# A minibinder against a hemerythrin-domain protein from Electrothrix

A tyrosine sits on one helix of the target, within reach of the loop near the end of the chain. Around it lie leucines, methionines and several acidic side chains. The target is a hemerythrin HHE cation binding domain-containing protein from Electrothrix, possibly shown here as a single domain.

Target sequence: MENMKMDKLTKAYLDHGMISEEMTFFEKFVEGIDADEIENYLKRLRKFSEEYIINHFRFEEEEVFPLILKYGNEKEKRMVQMLQNEHVTILKKLAQFMEKVASYGAHPIEKEIEEIMRSSREVLEMVLLHARKEDAHLFPNL

The starting minibinder, 80 residues long: PPFRTPEEREPAEKFALERLKQAAQLRHANPDPRLLTPAGRALARELADDLADYSERISEDDENYPYYEAAVRQLRRMLA

Predicted complex (target, then binder):
């Protein structure tokens, strides 16, 4: 039987919406986090990175960006090249963050918790701004 | 109630995917929901209801289920 598929630009845009919603969870801790909440925070962040960010970037590179590189105007094509570089940068920052978190072990001390929160906020903001740039420049007529 | 056959599901799924696209378009066109017109609010409500009705008839394991659920949540937030 024929499999119906979601429109690729629609799927990418909906992914951005789910990313934005997940950000609200992490924003709750901008003013601080209790020691008993850090384990759940990191668990949610790992899941967010692996299930949303990495899969979303792969989908864009495999299914969305090629369409824009083939059918887009010159401004859109240059934007895609910049966004592809941003994917590399964001994934590198995520990997560095996760490596640092692993080095702290199961029970990070207060100073390590503060660094986790600062670093995660930095990476999460990069992701959010990246998605907004895509919404504004690649999906203006969704 | 769940769909009994693929032939029963196919037209409903086609409709749901179109409504999902319309939901994305409506949200993209209206980044500030406070500026939504009465017609836009009526459309958002209709889209949310249609997508919720469809999602109740499919498995939570459907690959698109999270997208239907998220769209309903996002549309209803626009109306809050």
């Amino acid at each position: 039987m024929e499999n119906m598929k979601m429109d690729k630009l629609t799927k990418a845009y909906l992914d951005h919406g789910m990313i934005s919603e997940e950000m609200t969870f992490f924003e709750k801790f901008v003013e601080g986090i209790d020691a008993d909440e850090i384990e759940n925070y990191l668990k949610r962040l790992r899941k967010f990175s692996e299930e949303y960010i990495i899969n979303h970037f792969r989908f864009e590179e495999e299914e969305v960006f090629p369409l824009i590189l083939k059918y887009g105007n010159e401004k859109e094509k240059r934007m895609v090249q910049m966004l592809q570089n941003e994917h590399v940068t964001i994934l590198k920052k995520l990997a560095q963050f996760m490596e640092k978190v692993a080095s702290y072990g199961a029970h990070p001390i207060e100073k390590e918790i503060e660094e986790i929160m600062r670093s995660s906020r930095e990476v999460l903001e990069m992701v959010l701004l990246h998605a907004r740039k895509e919404d504004a420049h690649l999906f203006p007529n969704l | 109630p769940p769909f009994r056959t693929p032939e029963e599901r196919e037209p409903a799924e086609k409709f749901a995917l179109e409504r999902l696209k319309q939901a994305a378009q409506l949200r993209h066109a209206n980044p500030d929901p406070r500026l939504l017109t009465p017609a836009g609010r009526a459309l958002a409500r209709e889209l949310a209801d249609d997508l919720a009705d469809y999602s109740e008839r499919i498995s939570e394991d459907d690959e698109n289920y999270p997208y239907y659920e998220a769209a309903v949540r996002q549309l209803r937030r626009m109306l809050a």

The binder's first helix ran from the target's M4 and M6, past its Y13 and L14, to its F139 and L142. The third helix faced the target's D15, M18 and E21. All structures and effects were computed rather than measured, by comparing how well predicted interfaces scored. A script chose the swaps, all in the binder, and each variant was built on and compared with the best design so far.

## 1. K14M and H28E

The binder's K14 lay against the target's M4. H28 touched the target's Y13, D135, F139 and L142, with hydrogen bonds involving its own backbone and that of F139. Together the swaps were predicted to destabilize the complex, and were dropped. M14 still touched M4, but E28 kept only Y13 and brought a negative charge near D135. Repulsion and lost loop contacts are plausible causes, though neither swap was tested alone.

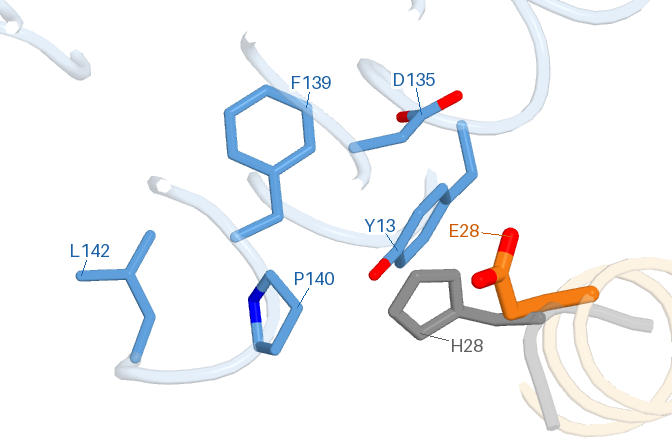
H28E beside the target's Y13, D135, F139, P140 and L142, with the old side chain gray, the new one orange and target residues blue. These views use one predicted model apiece and draw its polar contacts as dashes; the text follows the consensus of the predictions, so the two can differ.

## 2. R73P

R73, in the binder's third helix, formed a salt bridge with the target's E21. Proline here was predicted to destabilize the complex. It made no lasting target contact, and the first helix lost some contacts with the target's M4 and M6. The missing charge pair probably mattered, and proline may also have strained the helix.

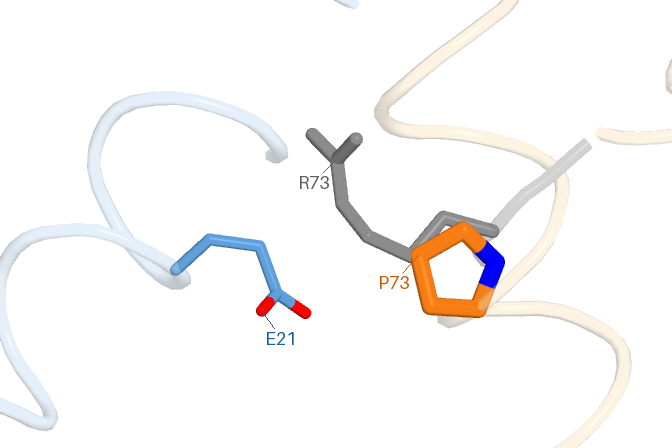
R73P and the target's E21.

## 3. K14M and A24I

Binder residue K14 touched the target's M4, while the small A24 nestled against the target's Y13 and L14. The prediction was a large destabilization, with no reliable binding arrangement. Since variant 1 had still docked with K14M, suspicion falls on the branched isoleucine crowding a tight space, but that remains an inference.

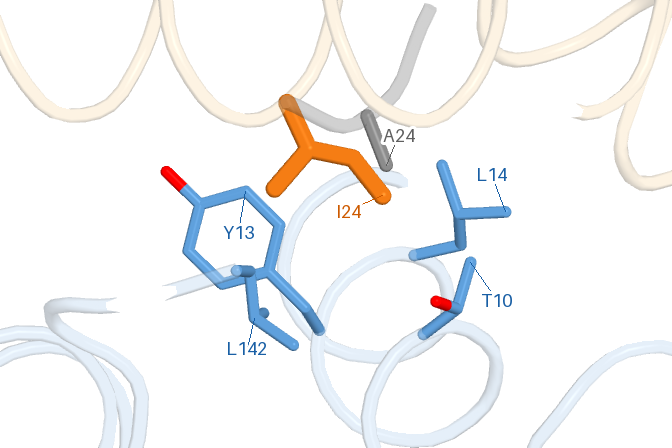
A24I among the target's T10, Y13, L14 and L142.

## 4. H28K

The binder's H28 bridged the target's Y13 and the region from D135 to L142. Lysine left predicted stability essentially unchanged, so histidine stayed. K28 lay against Y13, F139, P140 and L142, and hydrogen-bonded to the backbones of D135 and F139. A long hydrogen-bond donor could apparently stand in for the ring, reaching carbonyl oxygens that glutamate could not satisfy.

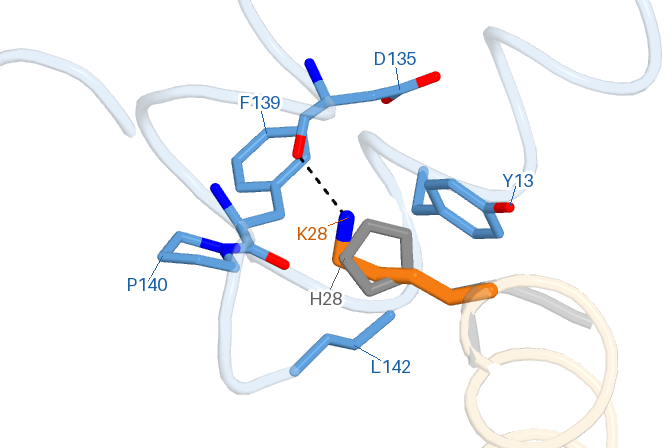
H28K with the target's Y13, D135, F139, P140 and L142.

## 5. E13R and L20K

In the binder's first helix, E13 touched the target's M4, and L20 sat against the target's M6 and L14. This pair was predicted to destabilize the complex severely. The model could not place the binder with confidence. Burying a lysine between nonpolar side chains would be costly, although the charge reversal at position 13 may have contributed.

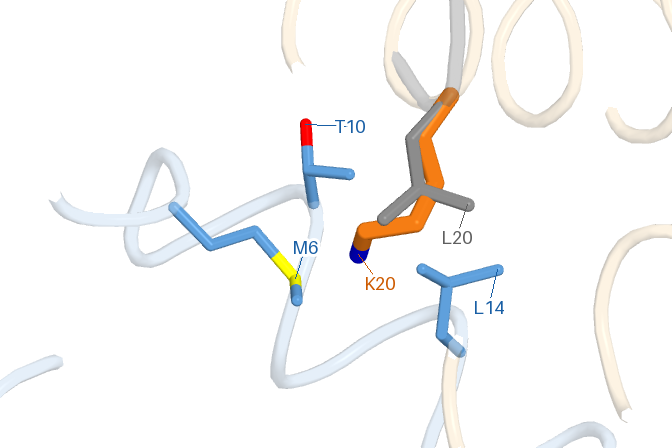
L20K near the target's M6, T10 and L14, with the variant superimposed on the earlier design's pose.

## 6. R73V

The binder's R73 was again swapped, this time for valine, at its salt bridge with the target's E21. Destabilization was predicted. V73 had no persistent partner, and hydrogen bonds to the target's Y13 and L142 disappeared elsewhere. Valine and proline had both removed the charge pair, making its loss the simplest shared explanation.

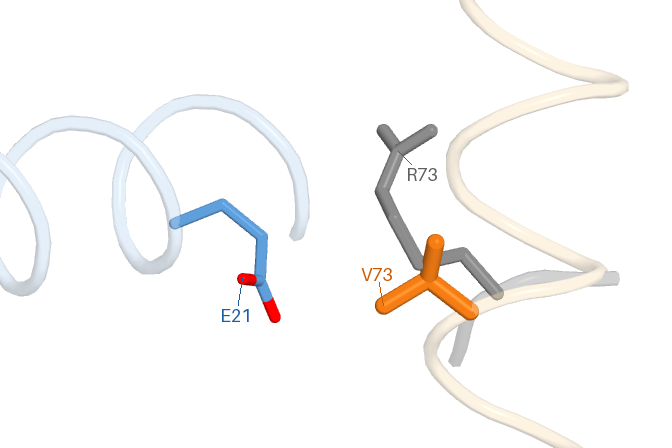
R73V opposite the target's E21.

## 7. Y67D

From the binder's third helix, Y67 touched the target's M6, K11, L14, D15 and M18 and hydrogen-bonded to D15. Aspartate alone was predicted to destabilize the complex greatly. D67 kept M6 and formed a salt bridge with K11, but lost L14 and M18 and sat near the like-charged D15. The new charge pair apparently could not replace an aromatic ring that covered nonpolar surface and offered a hydroxyl.

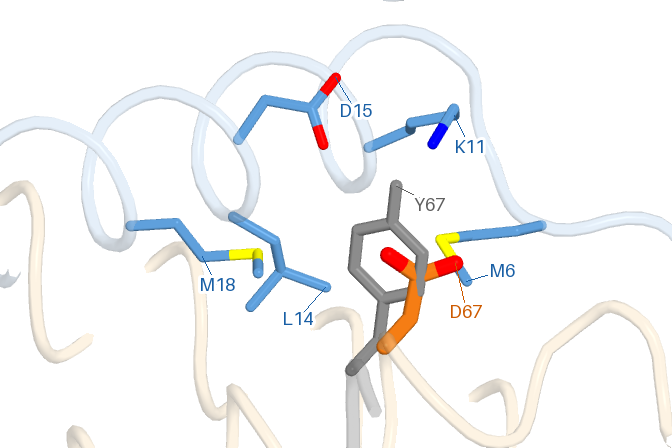
Y67D amid the target's M6, K11, L14, D15 and M18.

## 8. R27L

R27, in the binder's first helix, rested on the target's Y13. The swap was predicted to stabilize the complex, and this variant became the best design so far. L27 only grazed the target's L14. The binder's L20 and A24 gained contact with the target's T10, while Q25 lost L142 and H28 lost its hydrogen bond to Y13. These contacts do not clearly explain the gain; a shorter, uncharged side chain may have let the helix settle differently.

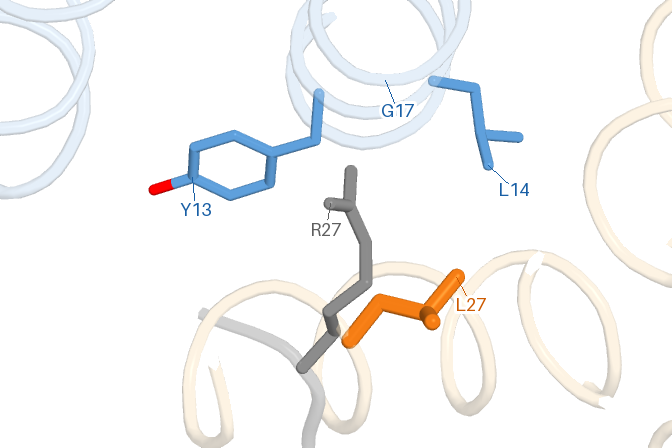
R27L near the target's Y13, L14 and G17.

## 9. L17I and R77K

The binder's L17 lay across the target's M4 and M6. R77, which had initially paired with the target's E21, now just brushed its T24. The two conservative swaps were predicted to destabilize the complex. I17 kept only M6, K77 had no stable contact, and the binder's L20 lost the target's T10 and L14. Isoleucine's branching near the backbone may have fitted poorly, but R77K could share the blame.

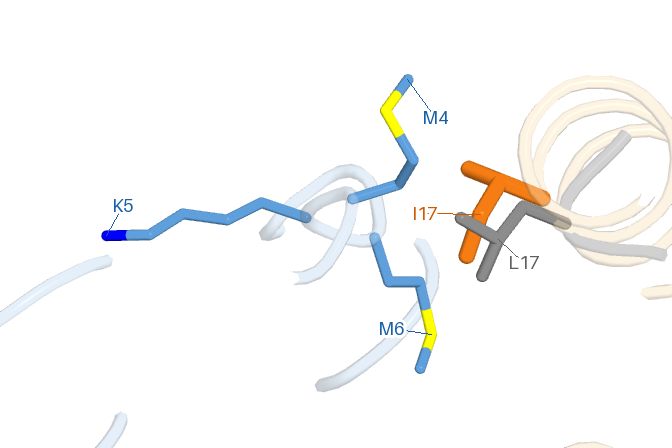
L17I beside the target's M4, K5 and M6.

## 10. L17Q and A70F

L17 of the binder touched the target's M4 and M6, and A70 touched its M18. Predicted stability hardly moved, and neither swap was kept. Q17 retained both methionines, while F70 spread over the target's L14, G17, M18 and E21. Elsewhere, the binder's H28 gained loop contacts, but L20 and A24 lost the target's T10. Gains and losses may have cancelled.

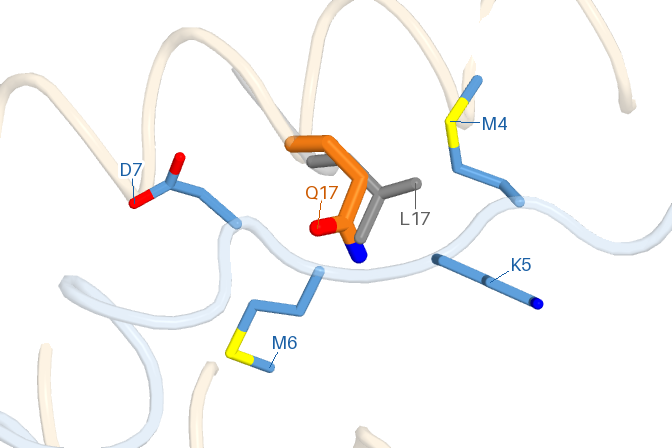
L17Q with the target's M4, K5, M6 and D7.

## 11. E13L and L17G

Both binder residues, E13 and L17, touched the target's M4, and L17 also reached M6. The model predicted a less stable complex. L13 still met M4, but G17 made no lasting contact, and the binder's K14 lost M4 too. Glycine probably left a gap and may have loosened the helix, though its effect was not separated from that of E13L.

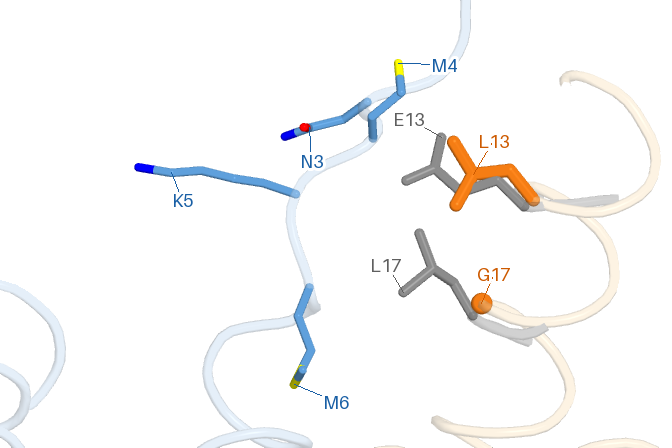
E13L and L17G facing the target's N3, M4, K5 and M6.

## 12. R77Y

The binder's R77 had only a glancing contact with the target's T24. Tyrosine was predicted to be neutral and was not adopted. Y77 also merely skimmed T24, suggesting that this edge position contributed little in this design.

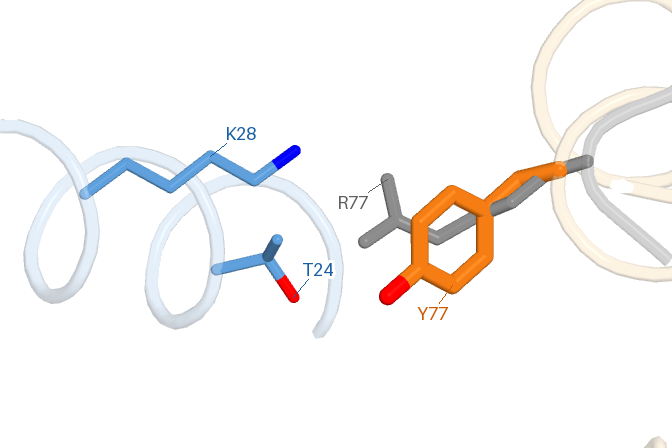
R77Y near the target's T24 and K28.

## 13. A24G and P66A

Binder residue A24 sat against the target's T10, Y13 and L14, while P66 brushed its M18. No appreciable change in stability was predicted, and the originals stayed. G24 only grazed T10 and Y13, and A66 remained marginal. The binder's K21 and A71 newly reached the target's D7 and L14, respectively, perhaps compensating. Position 24 seemed to accept shrinking more readily than enlargement, though both tests involved a second swap.

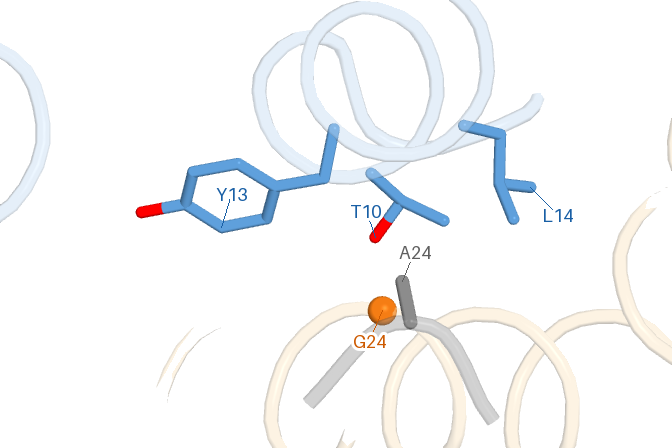
A24G beside the target's T10, Y13 and L14.

## 14. K21M

The binder's K21 scarcely reached the target's T10. With methionine, the complex was predicted to be about as stable, so lysine remained. M21 made the same faint contact, probably burying too little surface to benefit from being nonpolar.

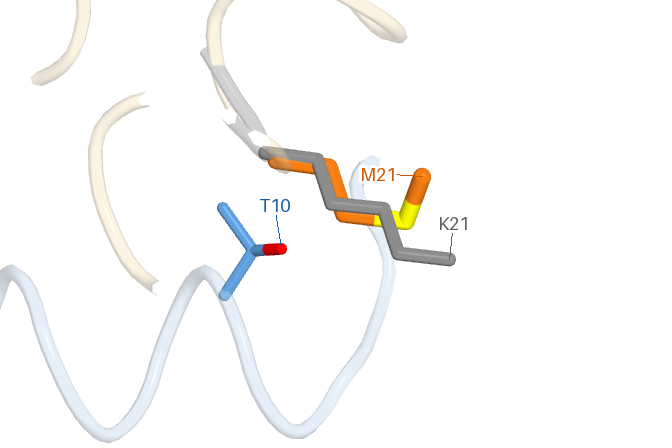
K21M and the target's T10.

## 15. E13V and Q74M

The binder's E13 touched the target's M4, and Q74 lay against the target's G17 and E21. Together these swaps were predicted to stabilize the complex, and both joined R27L in the best design so far. V13 kept M4, while M74 covered G17 and M18. The binder's L17, K21 and Q25 gained contacts with the target's K5, D7 and L142, respectively, although L20 lost T10 and A24 lost Y13. Each swap set a nonpolar side chain against a methionine, a plausible benefit that cannot be assigned to either alone.

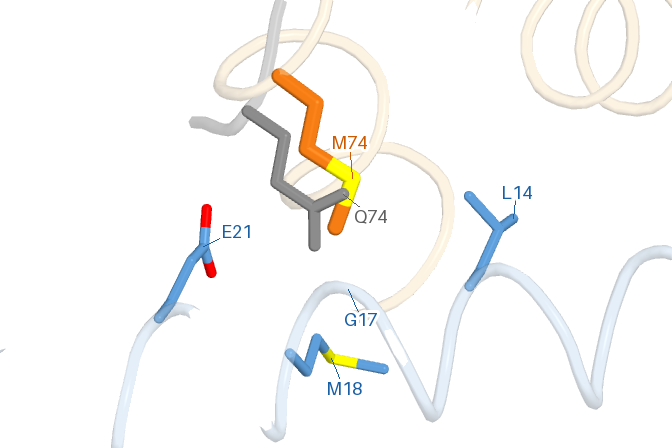
Q74M with the target's L14, G17, M18 and E21.

## 16. K14E

By now the binder's K14 only brushed the target's M4. Reversing its charge made no real difference to predicted stability, and the swap was set aside. E14 was equally peripheral, consistent with a position exposed mostly to water.

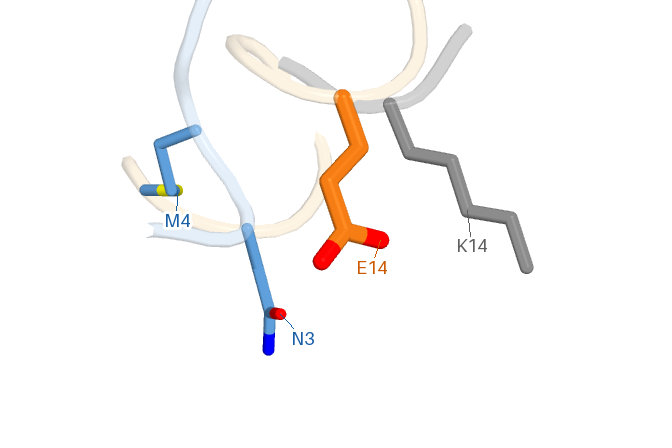
K14E near the target's N3 and M4.

## 17. Q25H

The binder's Q25 touched the target's L142 and hydrogen-bonded to its backbone. The variant was predicted to be as stable as the best design so far, which kept glutamine. H25 reproduced both interactions, probably because either side chain can donate a hydrogen bond at a similar reach.

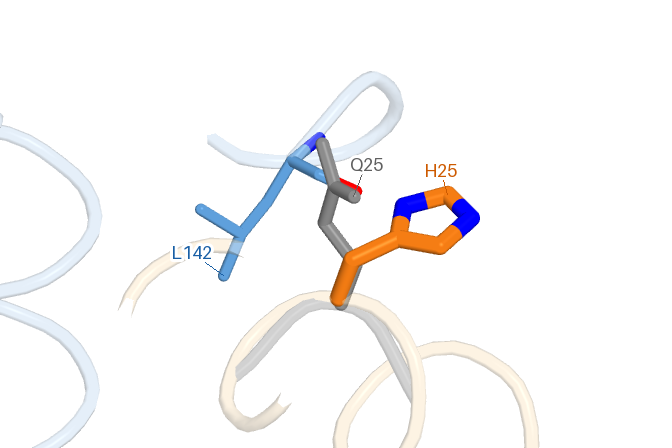
Q25H against the target's L142.

## 18. L17M and L27R

In the binder, L17 covered the target's M4, K5 and M6, and L27 now rested on its Y13. The swaps were predicted to destabilize the complex. M17 kept only M6, R27 just grazed the target's G17 and S20, and the binder's Q25 lost L142. Restoring arginine undid the helpful swap of variant 8, but methionine's loss of M4 may also have counted.

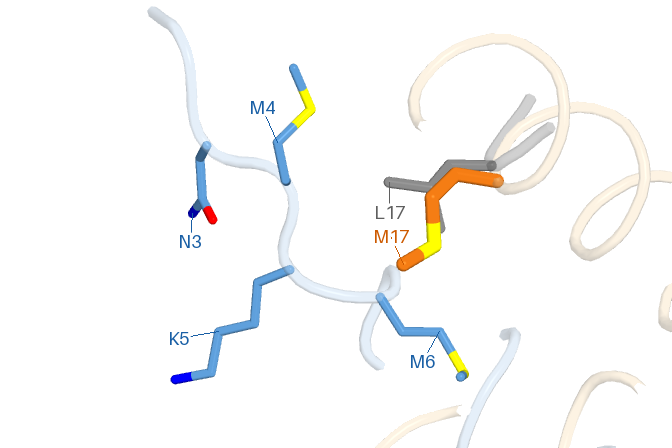
L17M beside the target's N3, M4, K5 and M6.

## 19. L27I and H28I

Both binder residues touched the target's Y13. H28 also hydrogen-bonded to it through its own backbone, lay against P140 and L142, and bonded to the backbone of F139. A large destabilization was predicted, and no dependable docked structure emerged. Isoleucine's side chain cannot donate a hydrogen bond, and adjacent branched residues may have fitted the helix poorly. Their separate effects are unknown.

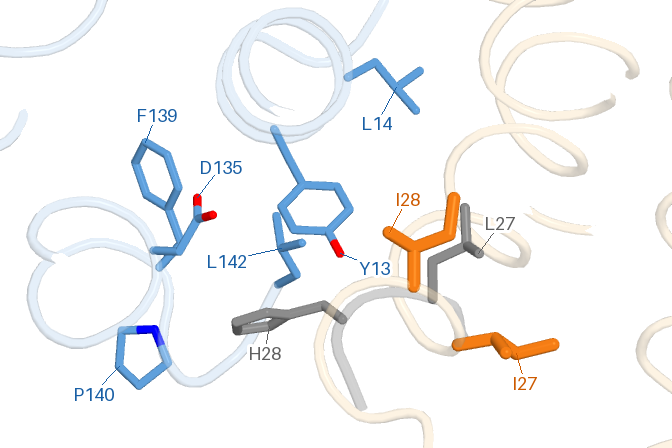
H28I and L27I near the target's Y13, L14, D135, F139, P140 and L142, with the variant superimposed on the earlier design's pose.

## The final design

Variant 15, carrying E13V, R27L and Q74M, was the best overall. Its interface was modelled with confidence, and the complex was predicted to be far more stable than the starting one.

Final sequence: PPFRTPEEREPAVKFALERLKQAAQLLHANPDPRLLTPAGRALARELADDLADYSERISEDDENYPYYEAAVRMLRRMLA

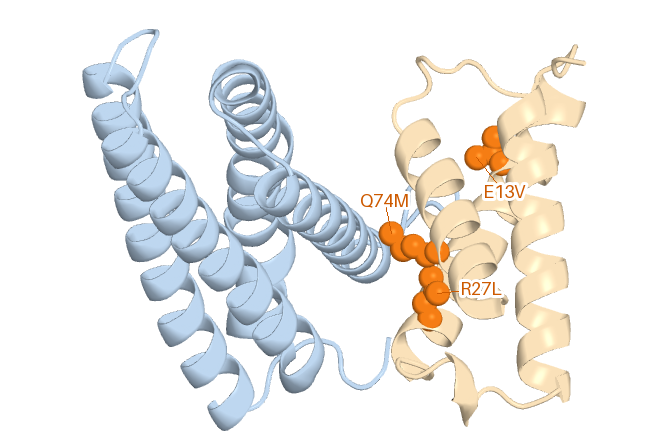
The final complex, with the target pale blue, the binder pale orange and side chains that differ from the start shown as orange spheres.

## What this target wants

The predictions favor a nonpolar core with well-placed polar partners around it. The clearest single-swap evidence supports the binder's Y67, covering the target's M6, L14 and M18 while hydrogen-bonding to K11 and D15. It also supports R73, paired with the target's E21, and leucine over arginine at binder position 27. At position 28, histidine or lysine suited the backbone around the target's F139. At position 25, glutamine or histidine served for L142.

Paired swaps suggest, less firmly, leucine at binder position 20, a small residue at 24, and valine at 13 together with methionine at 74. Position 17 seemed to need a side chain reaching both of the target's M4 and M6, as leucine and glutamine did. Binder positions 14, 21 and 77 tolerated single swaps where their contacts were slight.

The predictions argue against acidic residues facing the target's D15 or D135, and against losing the salt bridge to E21. More tentatively, they disfavor a charge at binder position 20, glycine at 17, and isoleucine at 17, 24, 27 or 28.